Designing a minibinder against sigma-70 region 2 from Paracoccus

This site on region 2 of Paracoccus sigma-70 poses a mixed chemical problem: its helices expose a stretch of hydrophobic side chains, bordered by acidic residues and a polar N-terminal loop. A partner has to cover the greasy surface without stranding the polar groups around it away from water. Our starting point is a helical minibinder of 73 residues.

Target sequence: MQKTIIECVPELLDRVKILGLDDDAAEDLVARALTWAIDHLEQFNPRFGLENWLIFISDMLMCEILDRKRPDSNDVARVA

Starting binder: MSEIERKYLEQMLEEAEEANEAGLDAFDFLVAVKQIFKQLAAELRREDPGITEEEIRRIRDRIMKQFIREALA

Predicted starting complex, target first:
């Protein structure tokens, strides 16, 4: 329950690497998740738990990255 | 990494060592880093008044990434 940051980060890194990210990408995603959490600390729910919250944030950010990298299917179809 | 970014990275590494020695949980550490990031943003805006919020975010992400690498090494 009361894990230090040094204990939490390796576990989160291992979790995001399951998604197929290399070490550099995993570190980047976890860094972004921690930064997001810092900006939204008021949303933390102790019943949900910090680890679960950080996993949720990581998944949310990964979804945003994948949406940005997918080809946009909104073609500019201007038919006069 | 810029001189400003190194300054705040070192503060974060010190906070992590102190929190670990004191047995403070990760949430308390994140609260402390929030204050460090406020100071960083203020200094960045003074040094570059035209800096965007997105640029500040990217700098914070870069510092946090380096923190992960160095704190776990």
């Amino acid at each position: 329950m009361q894990k230090t940051i040094i204990e939490c980060v390796p576990e989160l890194l291992d979790r995001v690497k399951i998604l197929g990210l290399d070490d550099d990408a995993a570190e980047d995603l976890v860094a972004r998740a921690l930064t997001w959490a810092i900006d939204h600390l008021e949303q933390f729910n102790p019943r949900f738990g910090l680890e679960n919250w950080l996993i949720f944030i990581s998944d949310m950010l990964m979804c945003e990255i994948l949406d940005r990298k997918r080809p946009d299917s909104n073609d500019v179809a201007r038919v006069a | 990494m810029s001189e400003i970014e190194r300054k705040y990275l070192e503060q974060m590494l010190e906070e992590a060592e102190e929190a670990n020695e004191a047995g403070l949980d990760a949430f308390d550490f994140l609260v402390a880093v929030k204050q460090i990031f406020k100071q960083l943003a203020a200094e960045l805006r003074r040094e570059d008044p035209g800096i965007t919020e997105e640029e500040i975010r990217r700098i914070r992400d870069r510092i946090m990434k380096q923190f992960i690498r160095e704190a776990l090494a």

All structures and outcomes here are computed predictions, and none comes from an experiment.

At the outset, binder helix 2 lies against the target's I5, C8, I38, L41, F44 and L50. Helix 3 covers the target's V9, P10, V30, A31 and L34 and forms salt bridges to its D24, E27 and D39. Changes are always in the binder. Each variant is built on the current lead, the best design so far, and is carried forward only if it improves on it.

1. Given F29L + R60H, the variant is expected to fall short of the starting design in binding the target. On helix 2, leucine still rests against target I5, as the phenylalanine does. On helix 3, however, the arginine's salt bridge to target D39 is gone, and the shorter, mostly neutral histidine only grazes target T35. The lost charge pair is a plausible cause, though the two changes cannot be separated.

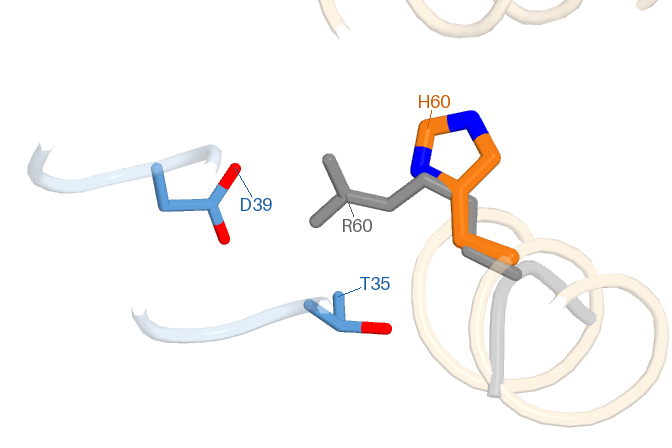
R60H beside target T35 and D39, with the old side chain in gray, the new one in orange and target residues in blue. Each close-up shows one of several predicted models, with close polar atoms joined by dashes; some don't hold up in repeat predictions, and the text doesn't count them.

2. The F29V + F37L variant's predicted binding underperforms that of the current lead. Both helix 2 positions keep their target partners, I5 for position 29 and I38 for position 37, while binder A26 trades target C8 for T4. The smaller aliphatic groups probably fill the space less well than the rings, but either change could be responsible.

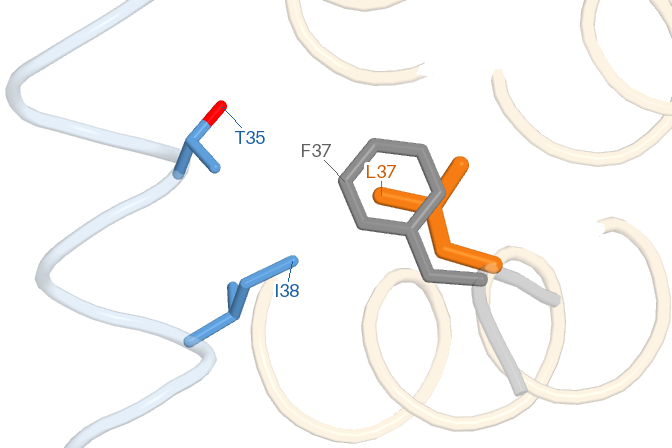
F37L with target T35 and I38.

3. The modelled interaction between the target and the S2T variant is essentially unaffected. Position 2 lies in the binder's N-terminal loop, where neither serine nor threonine makes a lasting contact with the target.

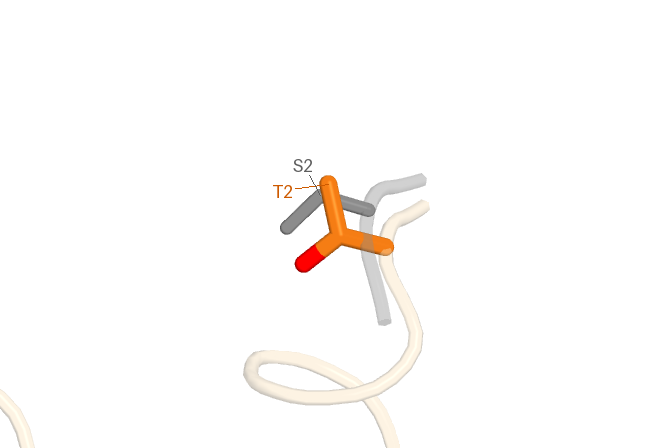
S2T, with no target residue near enough to draw.

4. With N20Y + A26K, the variant is expected to bind less well than the current lead. On helix 1, tyrosine settles against target T4, which the asparagine only brushes. On helix 2, A26 sits against target I5 and C8 and makes a backbone-to-backbone hydrogen bond with target K3. Lysine reaches more of the target, including L50, but loses that bond. A long, charged side chain seems ill suited to this close, hydrophobic spot, although the tyrosine may share the blame.

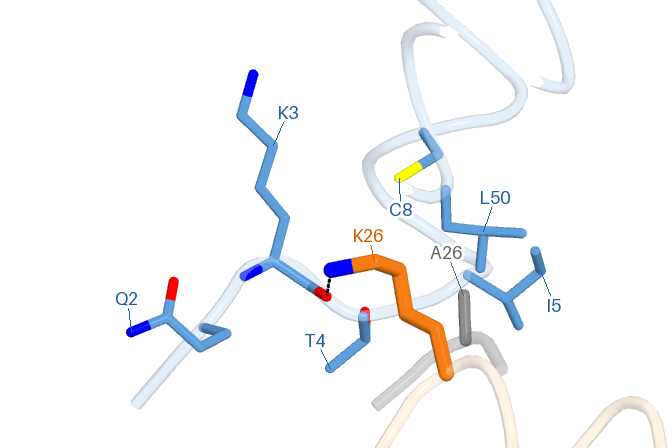
A26K among target Q2, K3, T4, I5, C8 and L50.

5. The A16G variant's predicted binding parallels that of the current lead. This helix 1 alanine only skims target I5 and I6, and glycine has no persistent contact, so the methyl group appears to contribute little.

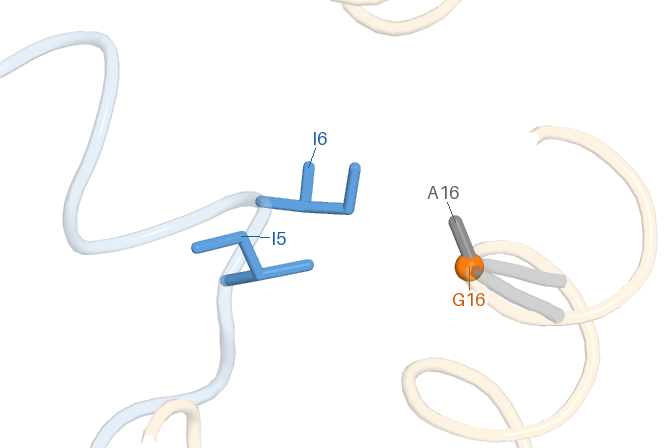
A16G near target I5 and I6.

6. With L24F, the computed interaction is much the same. Leucine and phenylalanine alike scarcely reach target T4 from this binder loop, leaving the ring little to bury itself against.

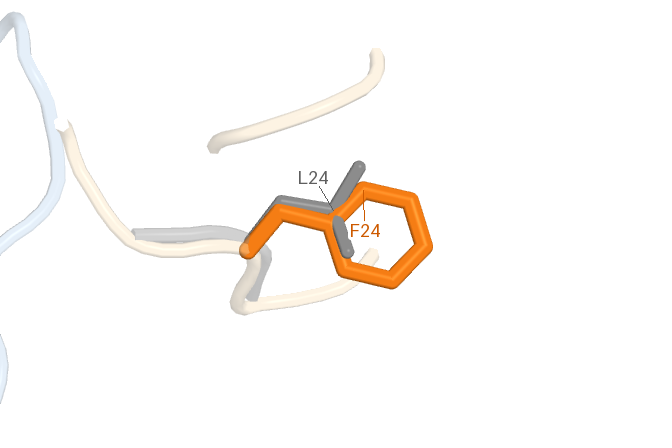
L24F, with no target residue within drawing distance.

7. Given A26V, binding is expected to fall below that of the current lead. Valine keeps the backbone bond to target K3 and the contacts with I5 and C8, and adds target T4 and L50; binder F67 also meets I5. More contact is evidently no guarantee of a better fit. A β-branched residue may crowd this close approach of the two backbones, and it is also less comfortable in a helix than alanine.

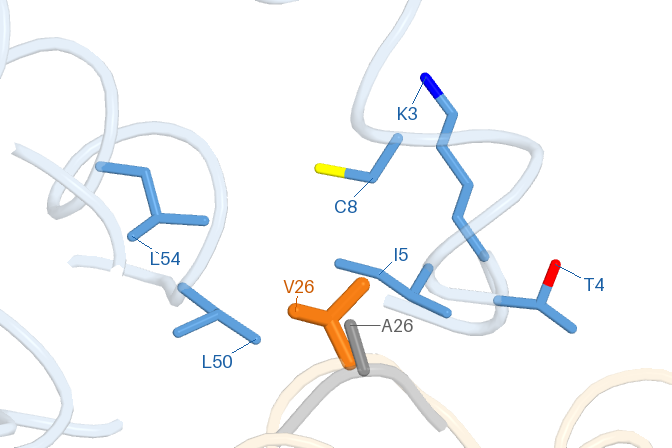
A26V among target K3, T4, I5, C8, L50 and L54.

8. The D25S variant's predicted binding outperforms that of the current lead. In the loop just before helix 2, aspartate lies against target Q2; serine keeps that contact and adds a hydrogen bond to it. The bond may help, or the gain may come from shedding a carboxylate that is costly to desolvate here. D25S is carried forward.

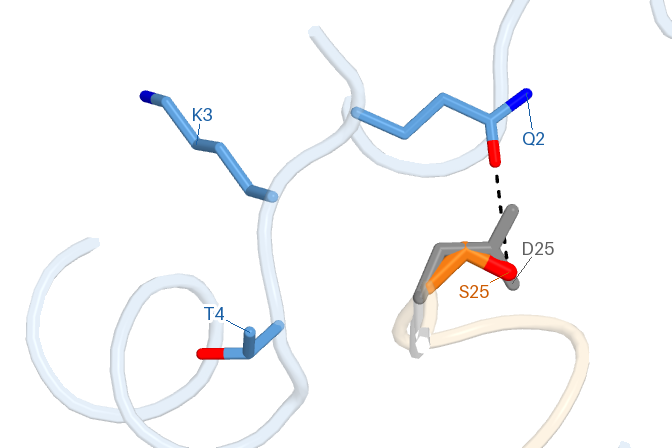
D25S beside target Q2, K3 and T4.

9. The modelled interaction between the target and the N20H variant is about unchanged. In the current lead, N20 on helix 1 hydrogen-bonds to target T4 and rests on I6. Histidine does both and also reaches target E7, to no evident advantage, so asparagine stays.

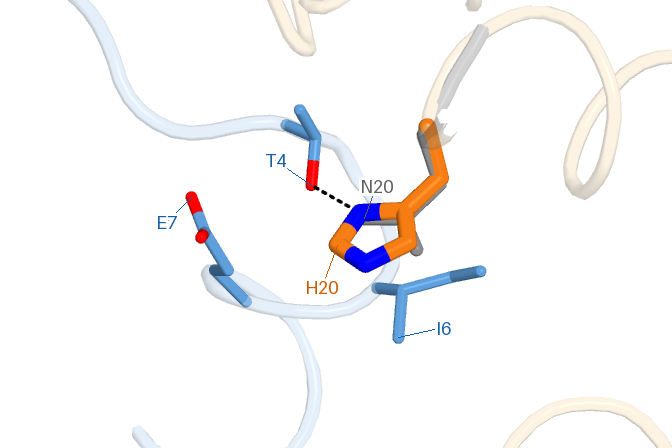
N20H with target T4, I6 and E7.

10. Given L24E + R60K, the variant is expected to surpass the current lead in binding. Loop position 24 remains at the fringe of target K3 and T4. On helix 3, lysine preserves the salt bridge to target D39 and adds packing against T35, while binder D61 settles onto target R32 and T35. Less favorably, binder R57 approaches the like-charged target R32, and binder I68 leaves target L34. A closer fit around T35 could explain the gain, but so could glutamate suiting a peripheral loop better than leucine. Both changes are carried forward.

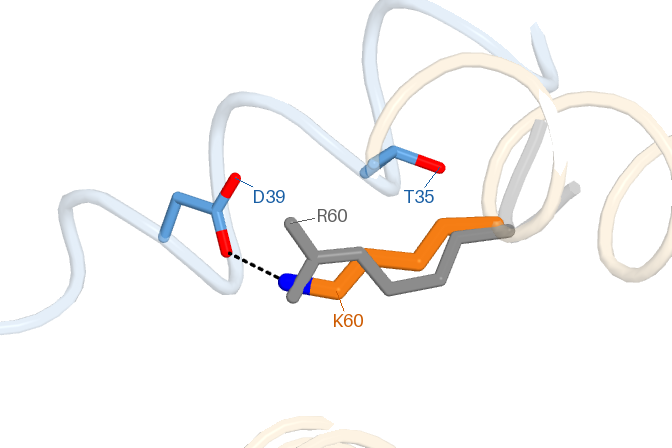
R60K with target T35 and D39.

11. The A16V + N20Q variant's computed binding matches that of the current lead. Valine now reaches target I6 properly, and glutamine retains the asparagine's hydrogen bond to target T4 while packing against it too. This extra contact from helix 1 brings no clear return.

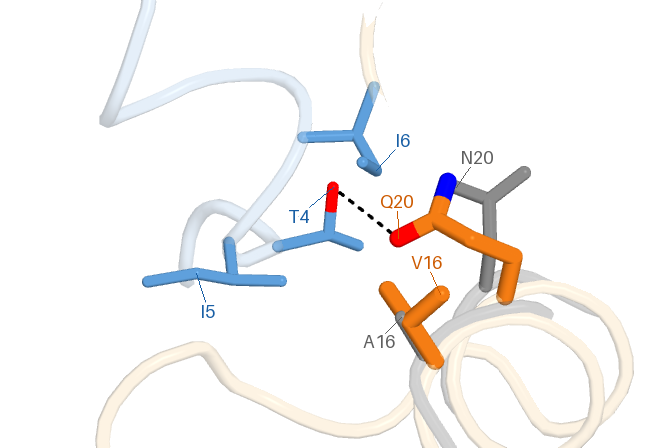
N20Q and A16V beside target T4, I5 and I6.

12. With S25H, the predicted interaction holds steady. In the current lead, serine touches target Q2 without the earlier hydrogen bond, and histidine does likewise. Their equivalence suggests that being rid of aspartate matters more in this loop than having a hydroxyl.

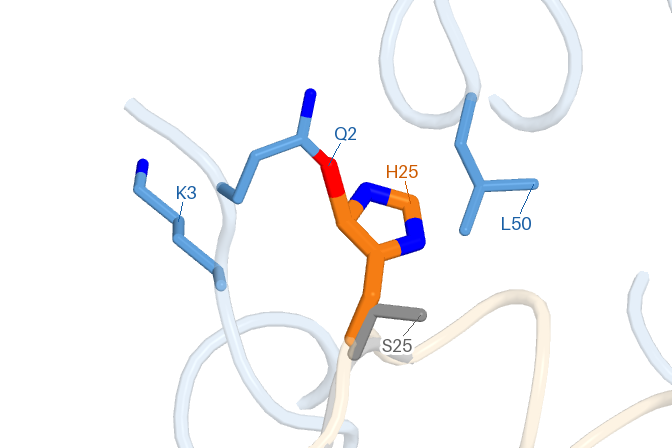
S25H near target Q2, K3 and L50.

13. Given F27E + L72F, the variant is expected to trail the current lead in binding. F27 on helix 2 covers target L41 and F44; glutamate keeps only F44 and brings a charge to a hydrophobic patch. At the end of helix 3, phenylalanine extends the leucine's contact with target P10 to I5, I6 and V9. The glutamate is the likelier culprit chemically, but crowding by the new ring cannot be excluded.

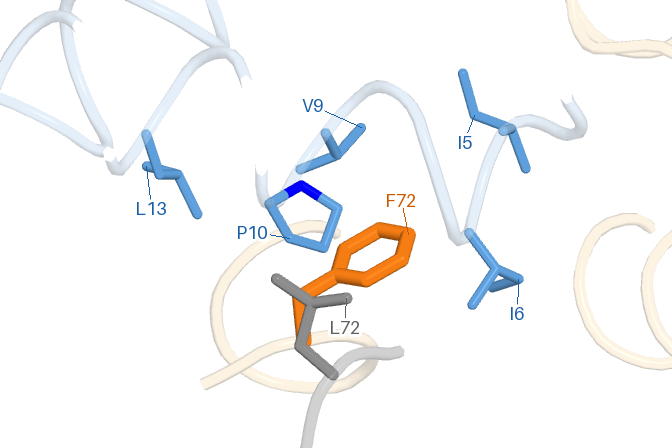
L72F with target I5, I6, V9, P10 and L13.

14. The G23K + M64I variant's predicted binding is on a par with the current lead's. Loop position 23 hardly meets target T4 with either residue. On helix 3, isoleucine takes over the methionine's contacts with target A31 and L34 and adds T35, where binder D61 loses its packing. One medium-sized hydrophobic residue apparently stands in for the other.

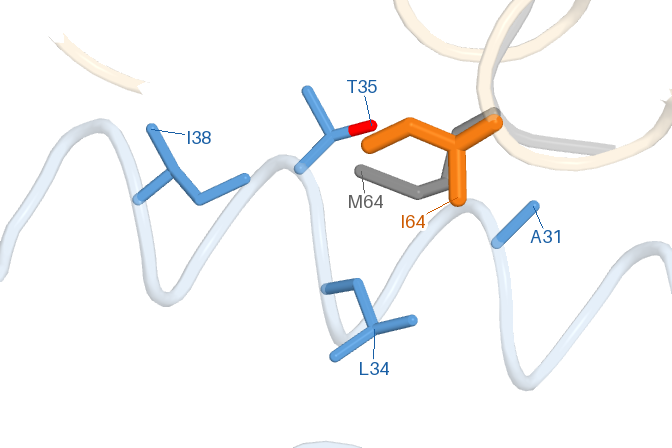
M64I against target A31, L34, T35 and I38.

15. The modelled interaction between the target and the L30A variant suffers severely. From helix 2, leucine spans target I38 and L50; alanine reaches neither and touches L41 instead. Binder N20 also loses target I6, and binder A26 loses target C8. A new hydrogen bond from binder K34 to the backbone of target D39 does not compensate. The truncation probably leaves a hollow in the hydrophobic center of the interface.

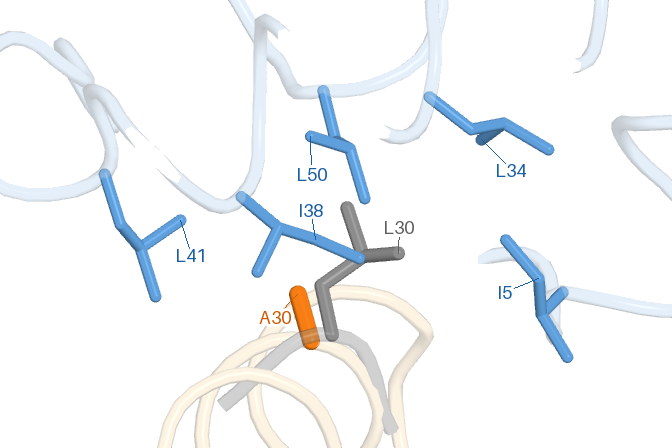
L30A among target I5, L34, I38, L41 and L50.

16. Given L72I, the variant is expected to roughly equal the current lead in binding. Isoleucine keeps the leucine's contact with target P10 and adds I6 and V9, suggesting that the end of helix 3 accepts either aliphatic shape.

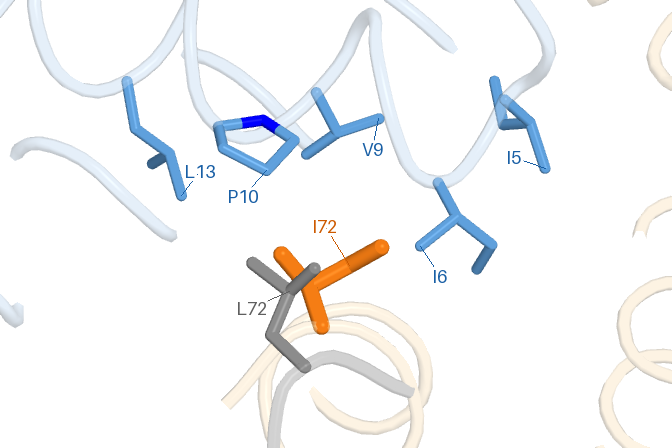
L72I with target I5, I6, V9, P10 and L13.

17. The N20K + D61N variant's computed binding parallels that of the current lead. Lysine on helix 1 gives up the hydrogen bond to target T4 and the contact with I6, so these look dispensable. On helix 3, asparagine keeps the aspartate's hydrogen bond to target T35 and its packing on R32 and T35. Unless the two changes offset each other, position 61 does not need a negative charge.

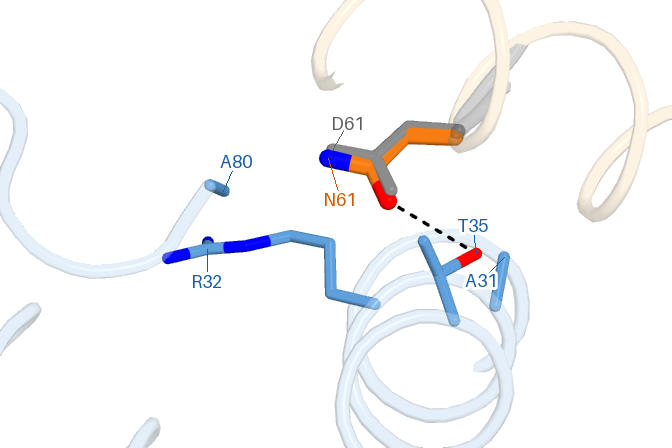
D61N near target A31, R32, T35 and A80.

18. With A26G + L72Q, the predicted interaction weakens. Glycine on helix 2 retains the backbone bond to target K3 but has no methyl to set against I5 and C8, and binder L30 loses target L50. On helix 3, glutamine replaces the leucine's packing on target P10 with glancing contacts to P10, L13 and E27. Each change removes hydrophobic contact, so either or both may account for the decline.

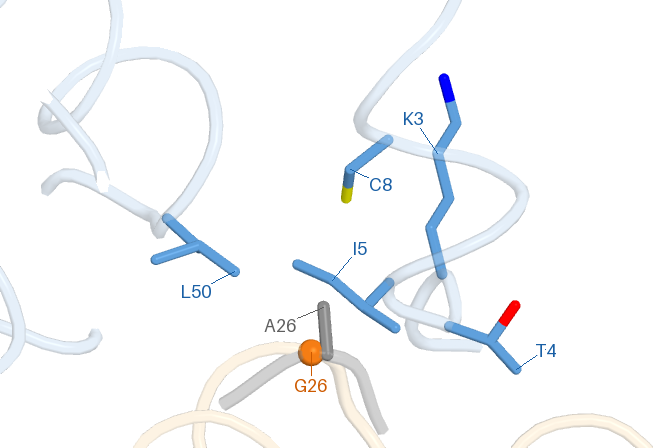
A26G among target K3, T4, I5, C8 and L50.

The best design overall is variant 10, which carries L24E + D25S + R60K. It is predicted to bind better than the starting design, and its interface is modelled with confidence.

Final binder: MSEIERKYLEQMLEEAEEANEAGESAFDFLVAVKQIFKQLAAELRREDPGITEEEIRRIKDRIMKQFIREALA

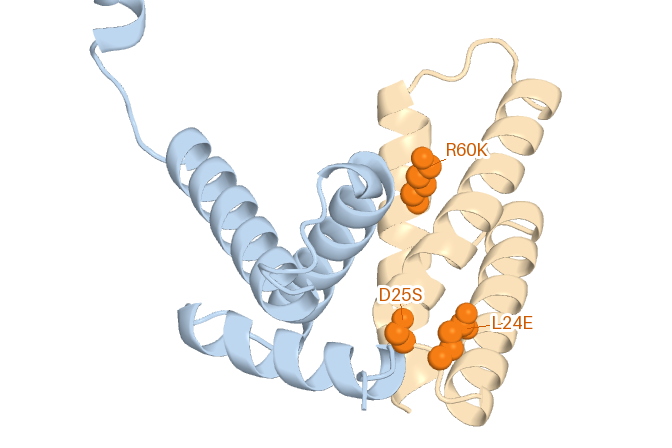
The whole final complex, with the target in pale blue, the binder in pale orange and side chains that differ from the start as orange spheres.

For this target, the predictions favor a well-filled hydrophobic face on binder helix 2. The clearest requirement is leucine-sized bulk at position 30, against target I38 and L50. Alanine is the best residue tried at position 26, small enough for the backbone approach to target K3 yet able to touch I5 and C8. Phenylalanines at 27, 29 and 37 seem worth keeping, though that evidence comes from paired changes.

On helix 3, the models favor hydrophobic side chains at positions 64 and 72, with some freedom of shape, a hydrogen-bonding residue at 61 for target T35, and a positive charge at 60 for target D39. Binder I68 extends the hydrophobic contact, and K65 and R69 pair with the target's D24, E27 and D28 patch, but these positions are untested. At binder position 25, a neutral polar residue is preferred to aspartate, whereas added contact from helix 1 offers little. The things to avoid are shrinking L30, enlarging A26 and, more tentatively, stripping away hydrophobic contact or placing charged groups against the target's greasy surface.